# Designing a minibinder against a NIPSNAP protein

A tryptophan on one helix of a NIPSNAP protein from Bacillota is the landmark of a site built from helices, strands and loops. Here a 65-residue minibinder is edited against that target. All structures and binding effects below are predicted by computation, not measured.

Target sequence: MQVELTKFRIKRDKSELVDEWMEFLKQNMQDALLSLDGEKMFVETIMRDTIGDREYLYWYSIQADDGETNSRAADCVDRRHIEYWNKCIDKAYRPKNLKNEVVMIPRRLKEYMNTLEKEEPVEV

Starting binder: SKEDEIRRKKIDSLVALAEQAVADGDPELAESYIKQAAKLAREKYGRMEVKTLYYHLDNLREALQ

Folding the sequences together gives this model.
């Protein structure tokens, strides 16, 4: 199970475009969830915070170990999602993948996550 | 940092190699370079950076036809 938290900086003057981006994801939730299922992504959460005079996105995800980043779900939702990212994210600020110290997932939930991989062999 | 600069430059070089491989008519080689770039990006920059690399590859392949 891959647990990641990545910090991105929002470009100056793009706060309203990020609002639009987040609303787009909410309005297209069903298609977004289909894309996550294709990548074996169990959880994806996007949080925004302001530190000083800049805004940041914190991108939290939990993915199966054999999950793949979906490059082939070339539907409108994925393309527009990436287009928003390209317009809003300040690439001069280097993204930072934070260090995991501890991951706590209750046994019942973890076992349920494992059953969602119906096509996967239990053994390798 | 210097380590991050080296990583970014290596990713950029791999992307340039993928672009050349497409121009040379070798999309499988291009995919190989993008996969290498994606591994480097995933280690430090998370899944959205990886998605942008695969999005770029898809665009390159569409232009090839």
């Amino acid at each position: 199970m891959q647990v990641e938290l990545t910090k991105f900086r929002i470009k100056r003057d793009k706060s309203e475009l990020v609002d639009e981006w987040m609303e787009f994801l909410k309005q297209n939730m069903q298609d977004a969830l289909l894309s996550l299922d294709g990548e074996k992504m169990f959880v994806e959460t996007i949080m925004r915070d302001t530190i000083g005079d800049r805004e940041y996105l914190y991108w939290y995800s939990i993915q199966a170990d054999d999950g793949e980043t979906n490059s082939r779900a070339a539907d409108c939702v994925d393309r527009r999602h990436i287009e928003y990212w390209n317009k809003c994210i300040d690439k001069a600020y280097r993204p930072k993948n934070l260090k995991n110290e501890v991951v706590m997932i209750p046994r019942r939930l973890k076992e349920y996550m494992n059953t969602l991989e119906k096509e996967e062999p239990v053994e390798v | 940092s210097k380590e991050d600069e080296i990583r970014r430059k290596k990713i950029d070089s791999l992307v340039a190699l993928a672009e050349q491989a497409v121009a040379d008519g070798d999309p499988e080689l291009a995919e190989s370079y993008i996969k290498q770039a994606a591994k480097l990006a995933r280690e430090k920059y998370g899944r959205m950076e990886v998605k942008t690399l695969y999005y770029h590859l898809d665009n390159l392949r569409e232009a090839l036809q």

Each mutant is made from the running best and compared with it, and every edit is to the binder. The starting design has no reliably modelled position on the target.

## Helices 2 and 3 and the loop between them

What does E31K, a charge reversal in helix 2, do? It is predicted to be neutral, so the starting design stays. K31 finds no lasting partner on the target, which may explain why its charge matters little.

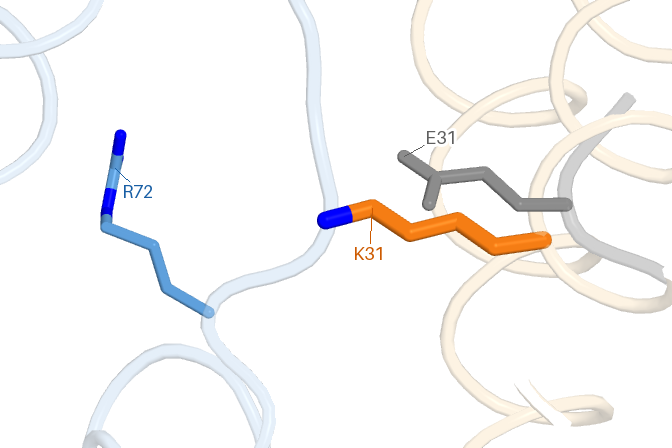
E31K near target R72, with the old side chain gray, the new one orange and target residues blue. Here and below, any dashes link polar atoms that lie close in one sampled model; a bond that most other predictions lack is treated as absent in the text.

How does E43D in the loop fare alongside T52L in helix 3? The pair brings a large predicted gain and becomes the running best. The binder now has a defined pose, with D43 hydrogen-bonding to target N97 and L52 resting against target I82 and N86. Leucine plausibly suits the greasy isoleucine better than threonine does, though neither edit is tested alone.

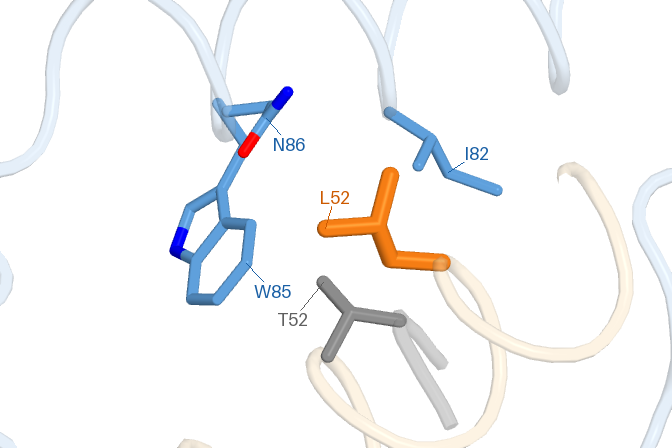
T52L with target I82, W85 and N86.

What follows from D43H together with L52E, Y54Q and R61Q in helix 3? This mutant underperforms badly in silico and is dropped. H43 trades the hydrogen bond to target N97 for one to target E4. E52 gains polar links to target N86 and K91 but leaves I82. Q54 still meets target R72, while Q61 withdraws a positive charge from beside it. Lost hydrophobic contact may contribute, but the blame cannot be divided.

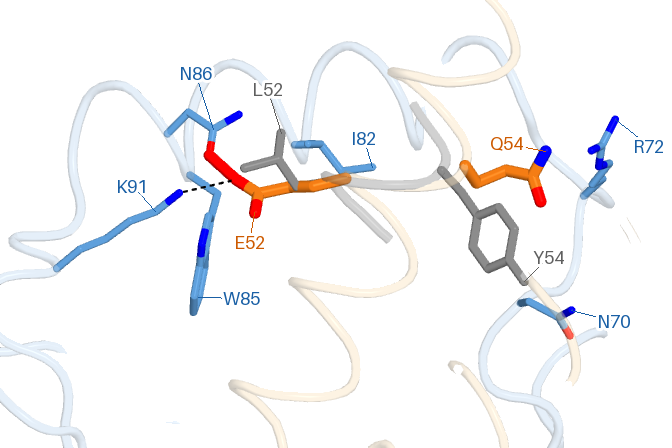
L52E and Y54Q with target R72, I82, N86 and K91.

## Polar side chains along the binder

Do E49Q and N59D, both in helix 3, change the picture? They are predicted to be beneficial and are carried forward. Q49 settles against target W85, which the glutamate only grazed. D59 turns a hydrogen bond with target R79 into a salt bridge, although binder D58 loses its own bridge to that arginine. An uncharged amide by the ring and an acid by the arginine could each help.

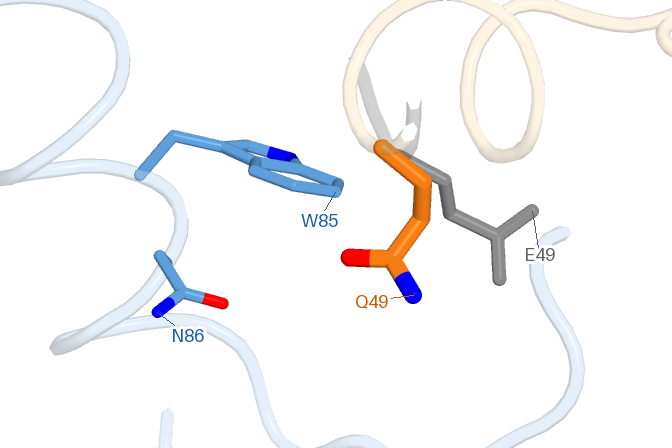
E49Q with target W85 and N86.

What about S1N at the N-terminus, E5D in helix 1, and L52K and D59E in helix 3? Together they are computed to be neutral, and the running best stands. Position 1 stays clear of the target, while D5 forms a salt bridge with target R94. K52 keeps leucine's contacts with target I82 and N86, presumably through its hydrocarbon stem. E59 lets go of target R79, but binder D58 picks it up again.

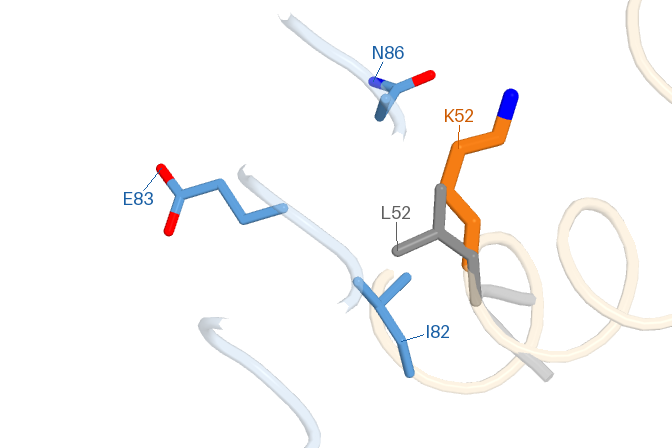
L52K with target I82, E83 and N86.

Where do D43E in the loop and K44N, D58Y and D59A in helix 3 lead? They give a large predicted loss and are discarded. The mutant can no longer be placed reliably on the target. D43 was only skimming target E4 and N97, but K44 lay across target T6, F8 and W59, and D58 and D59 paired with target R72 and R79. Removing that long side chain and both acids probably takes away too much support.

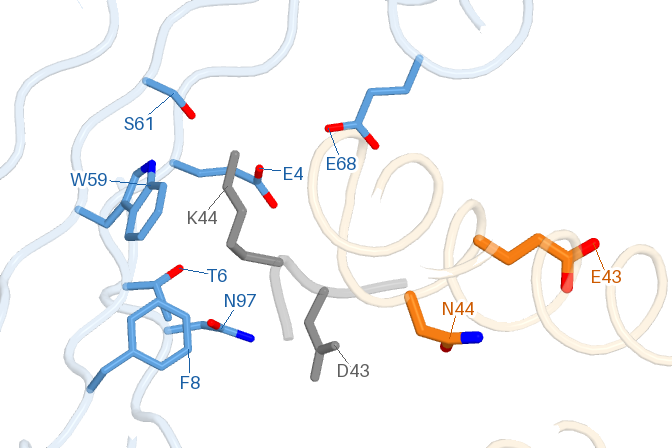
K44N and D43E, overlaid on the running best's pose, with target E4, T6, F8, W59 and N97.

## Helix 1 and target R94

How does a lone charge reversal in helix 1, R8E, turn out? It is predicted to boost binding and joins the running best. R8 held a positive charge against target R94, whereas E8 forms a salt bridge with it, as binder D12 now does too. Relief of repulsion is a likely reason, and the gain comes despite some lost packing along helix 3.

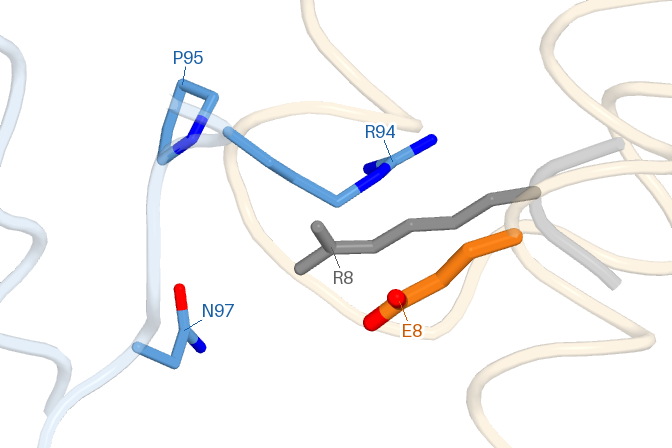
R8E with target R94, P95 and N97.

## The first turns of helix 3

What happens with Y45W and K51R in helix 3? The mutant underperforms in silico and is set aside. W45 keeps tyrosine's contacts with target F8, W85 and P95 but exchanges R94 for K91. R51 reproduces lysine's salt bridges to target E39 and D78 and its contact with I82. Binder K44 loses a backbone hydrogen bond to target N97, yet packing grows elsewhere, so the contacts offer no clear explanation.

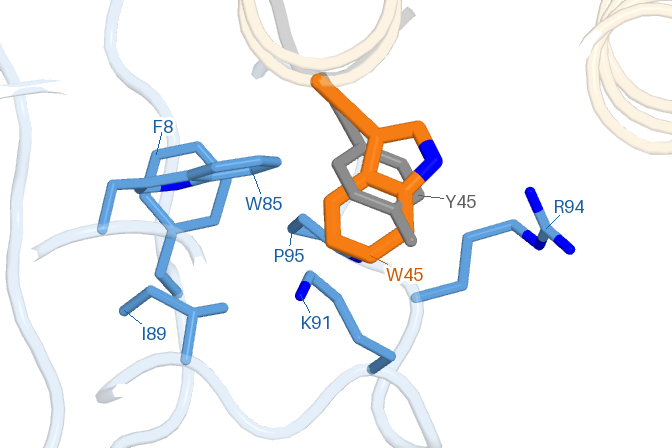
Y45W with target F8, W85, K91, R94 and P95.

And M48Q with D59W, in the same helix? This pair is computed to be unfavorable, leaving the running best unchanged. Methionine lay against target W59 and W85, while the more polar glutamine sits by I82 and W85. The binder's new tryptophan finds no stable partner in place of the salt bridge to target R79, and binder E8 loses target R94. Weaker charge pairing and a polar group among hydrophobic residues may both cost something.

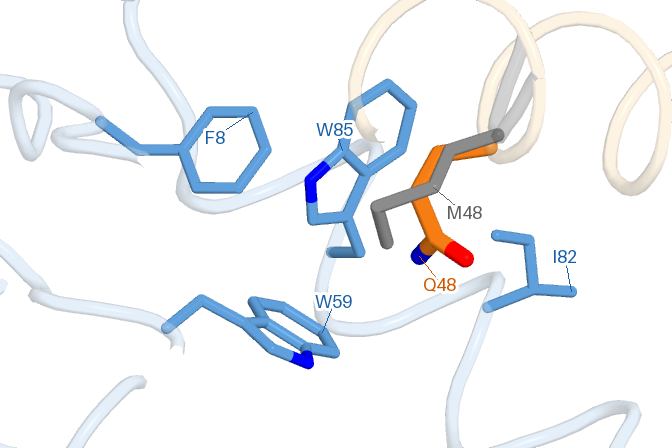
M48Q with target F8, W59, I82 and W85.

What comes of M48P and L52R, a helical turn apart? They are predicted to be strongly deleterious and are not kept. No dependable pose remains to replace the one where M48 met target W59 and W85, and L52 met target I82 and N86. Proline lacks the backbone NH that a helix uses for hydrogen bonding, making it a plausible culprit, though the arginine may contribute.

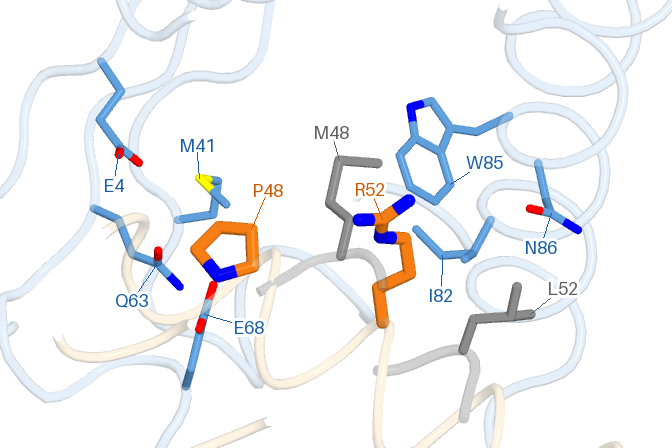
M48P and L52R, overlaid on the running best's pose, with target I82, W85 and N86.

How does helix 3 respond to R47Y and Q49P? Predicted binding diminishes sharply, and the running best is retained. The binder shifts on the target. R47's salt bridges to target E4 and E68 give way to a backbone hydrogen bond between Y47 and E4, plus contacts with target M41 and T69. Position 49 moves from the fringe of target W85 to F8. Lost charge pairing and a distorted helix are both possible causes.

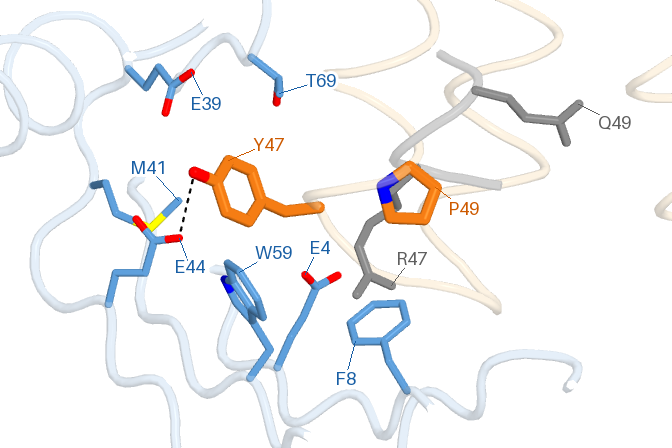
R47Y and Q49P, with the running best overlaid on the mutant's pose, near target E4, F8, M41 and T69.

What is the effect of K44R, Y45F, L52V and Y55I, all on helix 3? This mutant outperforms the running best in silico and replaces it. R44 keeps lysine's contacts with target T6 and W59, adds F8 and a salt bridge to target E44, and makes its backbone hydrogen bond with E4 instead of N97. F45 stays against target F8, W85 and P95, exchanging R94 for K91.

V52 adds target W85 to leucine's contacts. I55 gives up tyrosine's hydrogen bond to target D78 and lies against R79 and I82. A closer hydrophobic fit and the new charge pair may outweigh the salt bridges lost from binder E8 and K51, but no single edit can be credited.

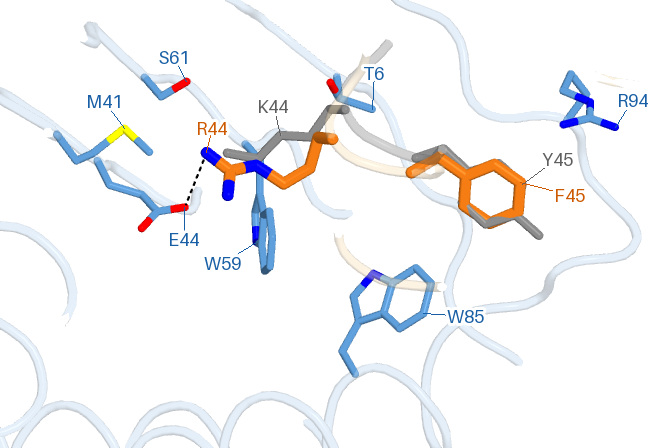
K44R and Y45F with target T6, E44, W59, W85 and R94.

Where does D43E in the loop, combined with Q49E, V52I and D58Q in helix 3, leave the design? The result is a large predicted loss, so these edits are dropped. The pose moves, and binder R44 and F45 both leave target F8. E43 loses the hydrogen bond to target N97, I52 retains only target I82, and Q58 cannot replace the salt bridge to target R72. E49's new polar bonds to target W85 and K91 apparently do not compensate.

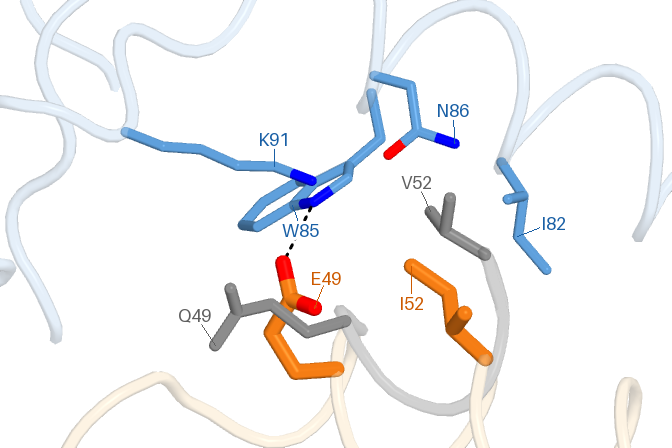
V52I and Q49E with target I82, W85, N86 and K91.

## Around target W85 and R94

What does F45V, near the start of helix 3, do by itself? It is predicted to diminish binding, so phenylalanine stays. Valine still touches target F8 and P95 but loses W85 and K91. It is probably too short to span this patch.

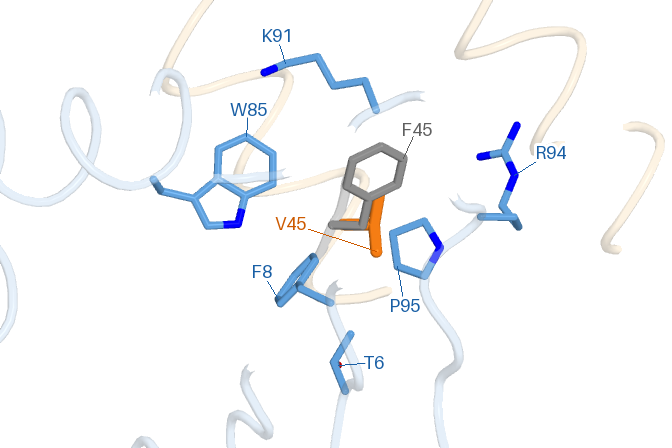
F45V with target F8, W85, K91 and P95.

How about F45M at that position, with E8I in helix 1? The pair is predicted to be neutral and is not adopted. M45 keeps all of phenylalanine's partners and adds target R94, suggesting that reach matters more than an aromatic ring. I8 leans on target R94, which E8 now only brushes.

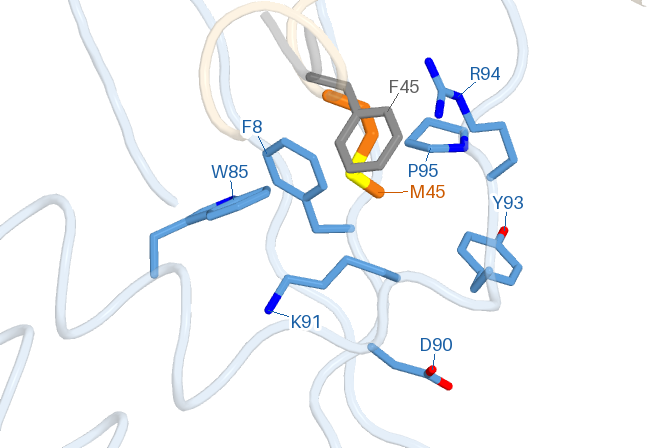
F45M with target F8, W85, K91, R94 and P95.

Does E8N in helix 1 make a difference alone? It performs on a par in silico, and the running best holds. N8 rests against target R94. With glutamate's salt bridge already gone, an uncharged residue seems to serve equally well, so the earlier benefit of R8E may have come largely from removing the arginine.

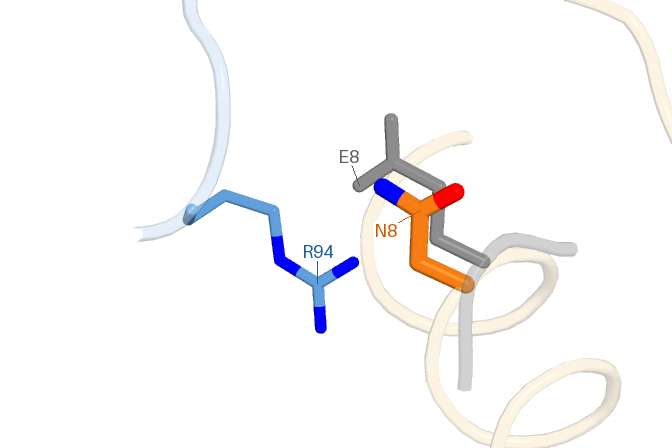
E8N with target R94.

What do M48Y and Y54Q bring to helix 3? They are computed to be neutral and are not carried forward. Y48 keeps target W85, trades I82 for W59, and touches and hydrogen-bonds to target H81. Q54 leaves target S71 and only skims R72. Gains at one position may offset losses at the other.

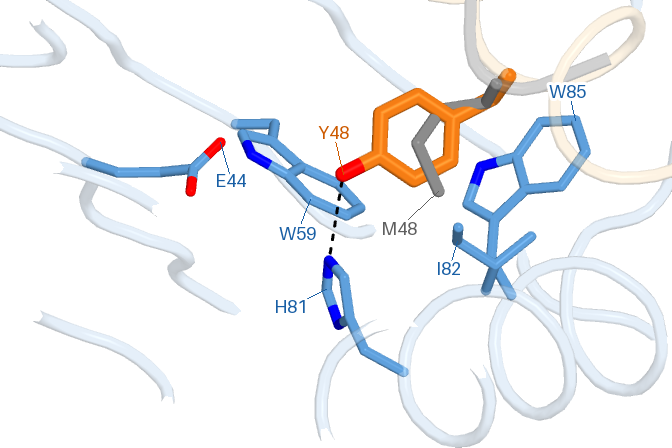
M48Y with target W59, H81, I82 and W85.

## What the target wants

The best design overall is the mutant that introduces K44R, Y45F, L52V and Y55I while inheriting R8E, E43D, E49Q and N59D. It has a confidently modelled interface and far outperforms the starting design in silico.

Final binder: SKEDEIREKKIDSLVALAEQAVADGDPELAESYIKQAAKLARDRFGRMQVKVLYIHLDDLREALQ

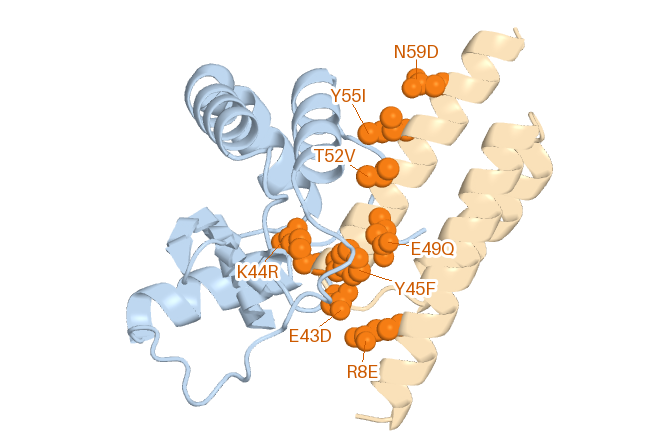
The final complex, with the target pale blue, the binder pale orange and side chains that differ from the start as orange spheres.

The predictions favor a largely hydrophobic face of helix 3 laid over target F8, I82 and W85. Binder position 45 needs enough reach to span F8 and W85, which phenylalanine, tyrosine and methionine supply. Methionine at 48, valine at 52 and isoleucine at 55 cover I82, with uncharged Q49 beside W85. Tyrosine at 48 and lysine at 52 appear tolerated, though each is seen only alongside other edits.

Around that core, the favored design matches the target's charges. Binder R44 lies across target T6, F8 and W59 and pairs with E44, while binder R47 and K51 pair with target E4 and E39. Binder D12, D58 and D59 meet target R94, R72 and R79, respectively, and binder D43 hydrogen-bonds to target N97.

The clearest things to avoid, each supported by a single edit, are arginine at binder position 8 and a side chain as short as valine at 45. On the weaker evidence of combined edits, the predictions also disfavor proline at 48 or 49, glutamate at 52, and giving up the long basic side chain at 44 or the acid at 58.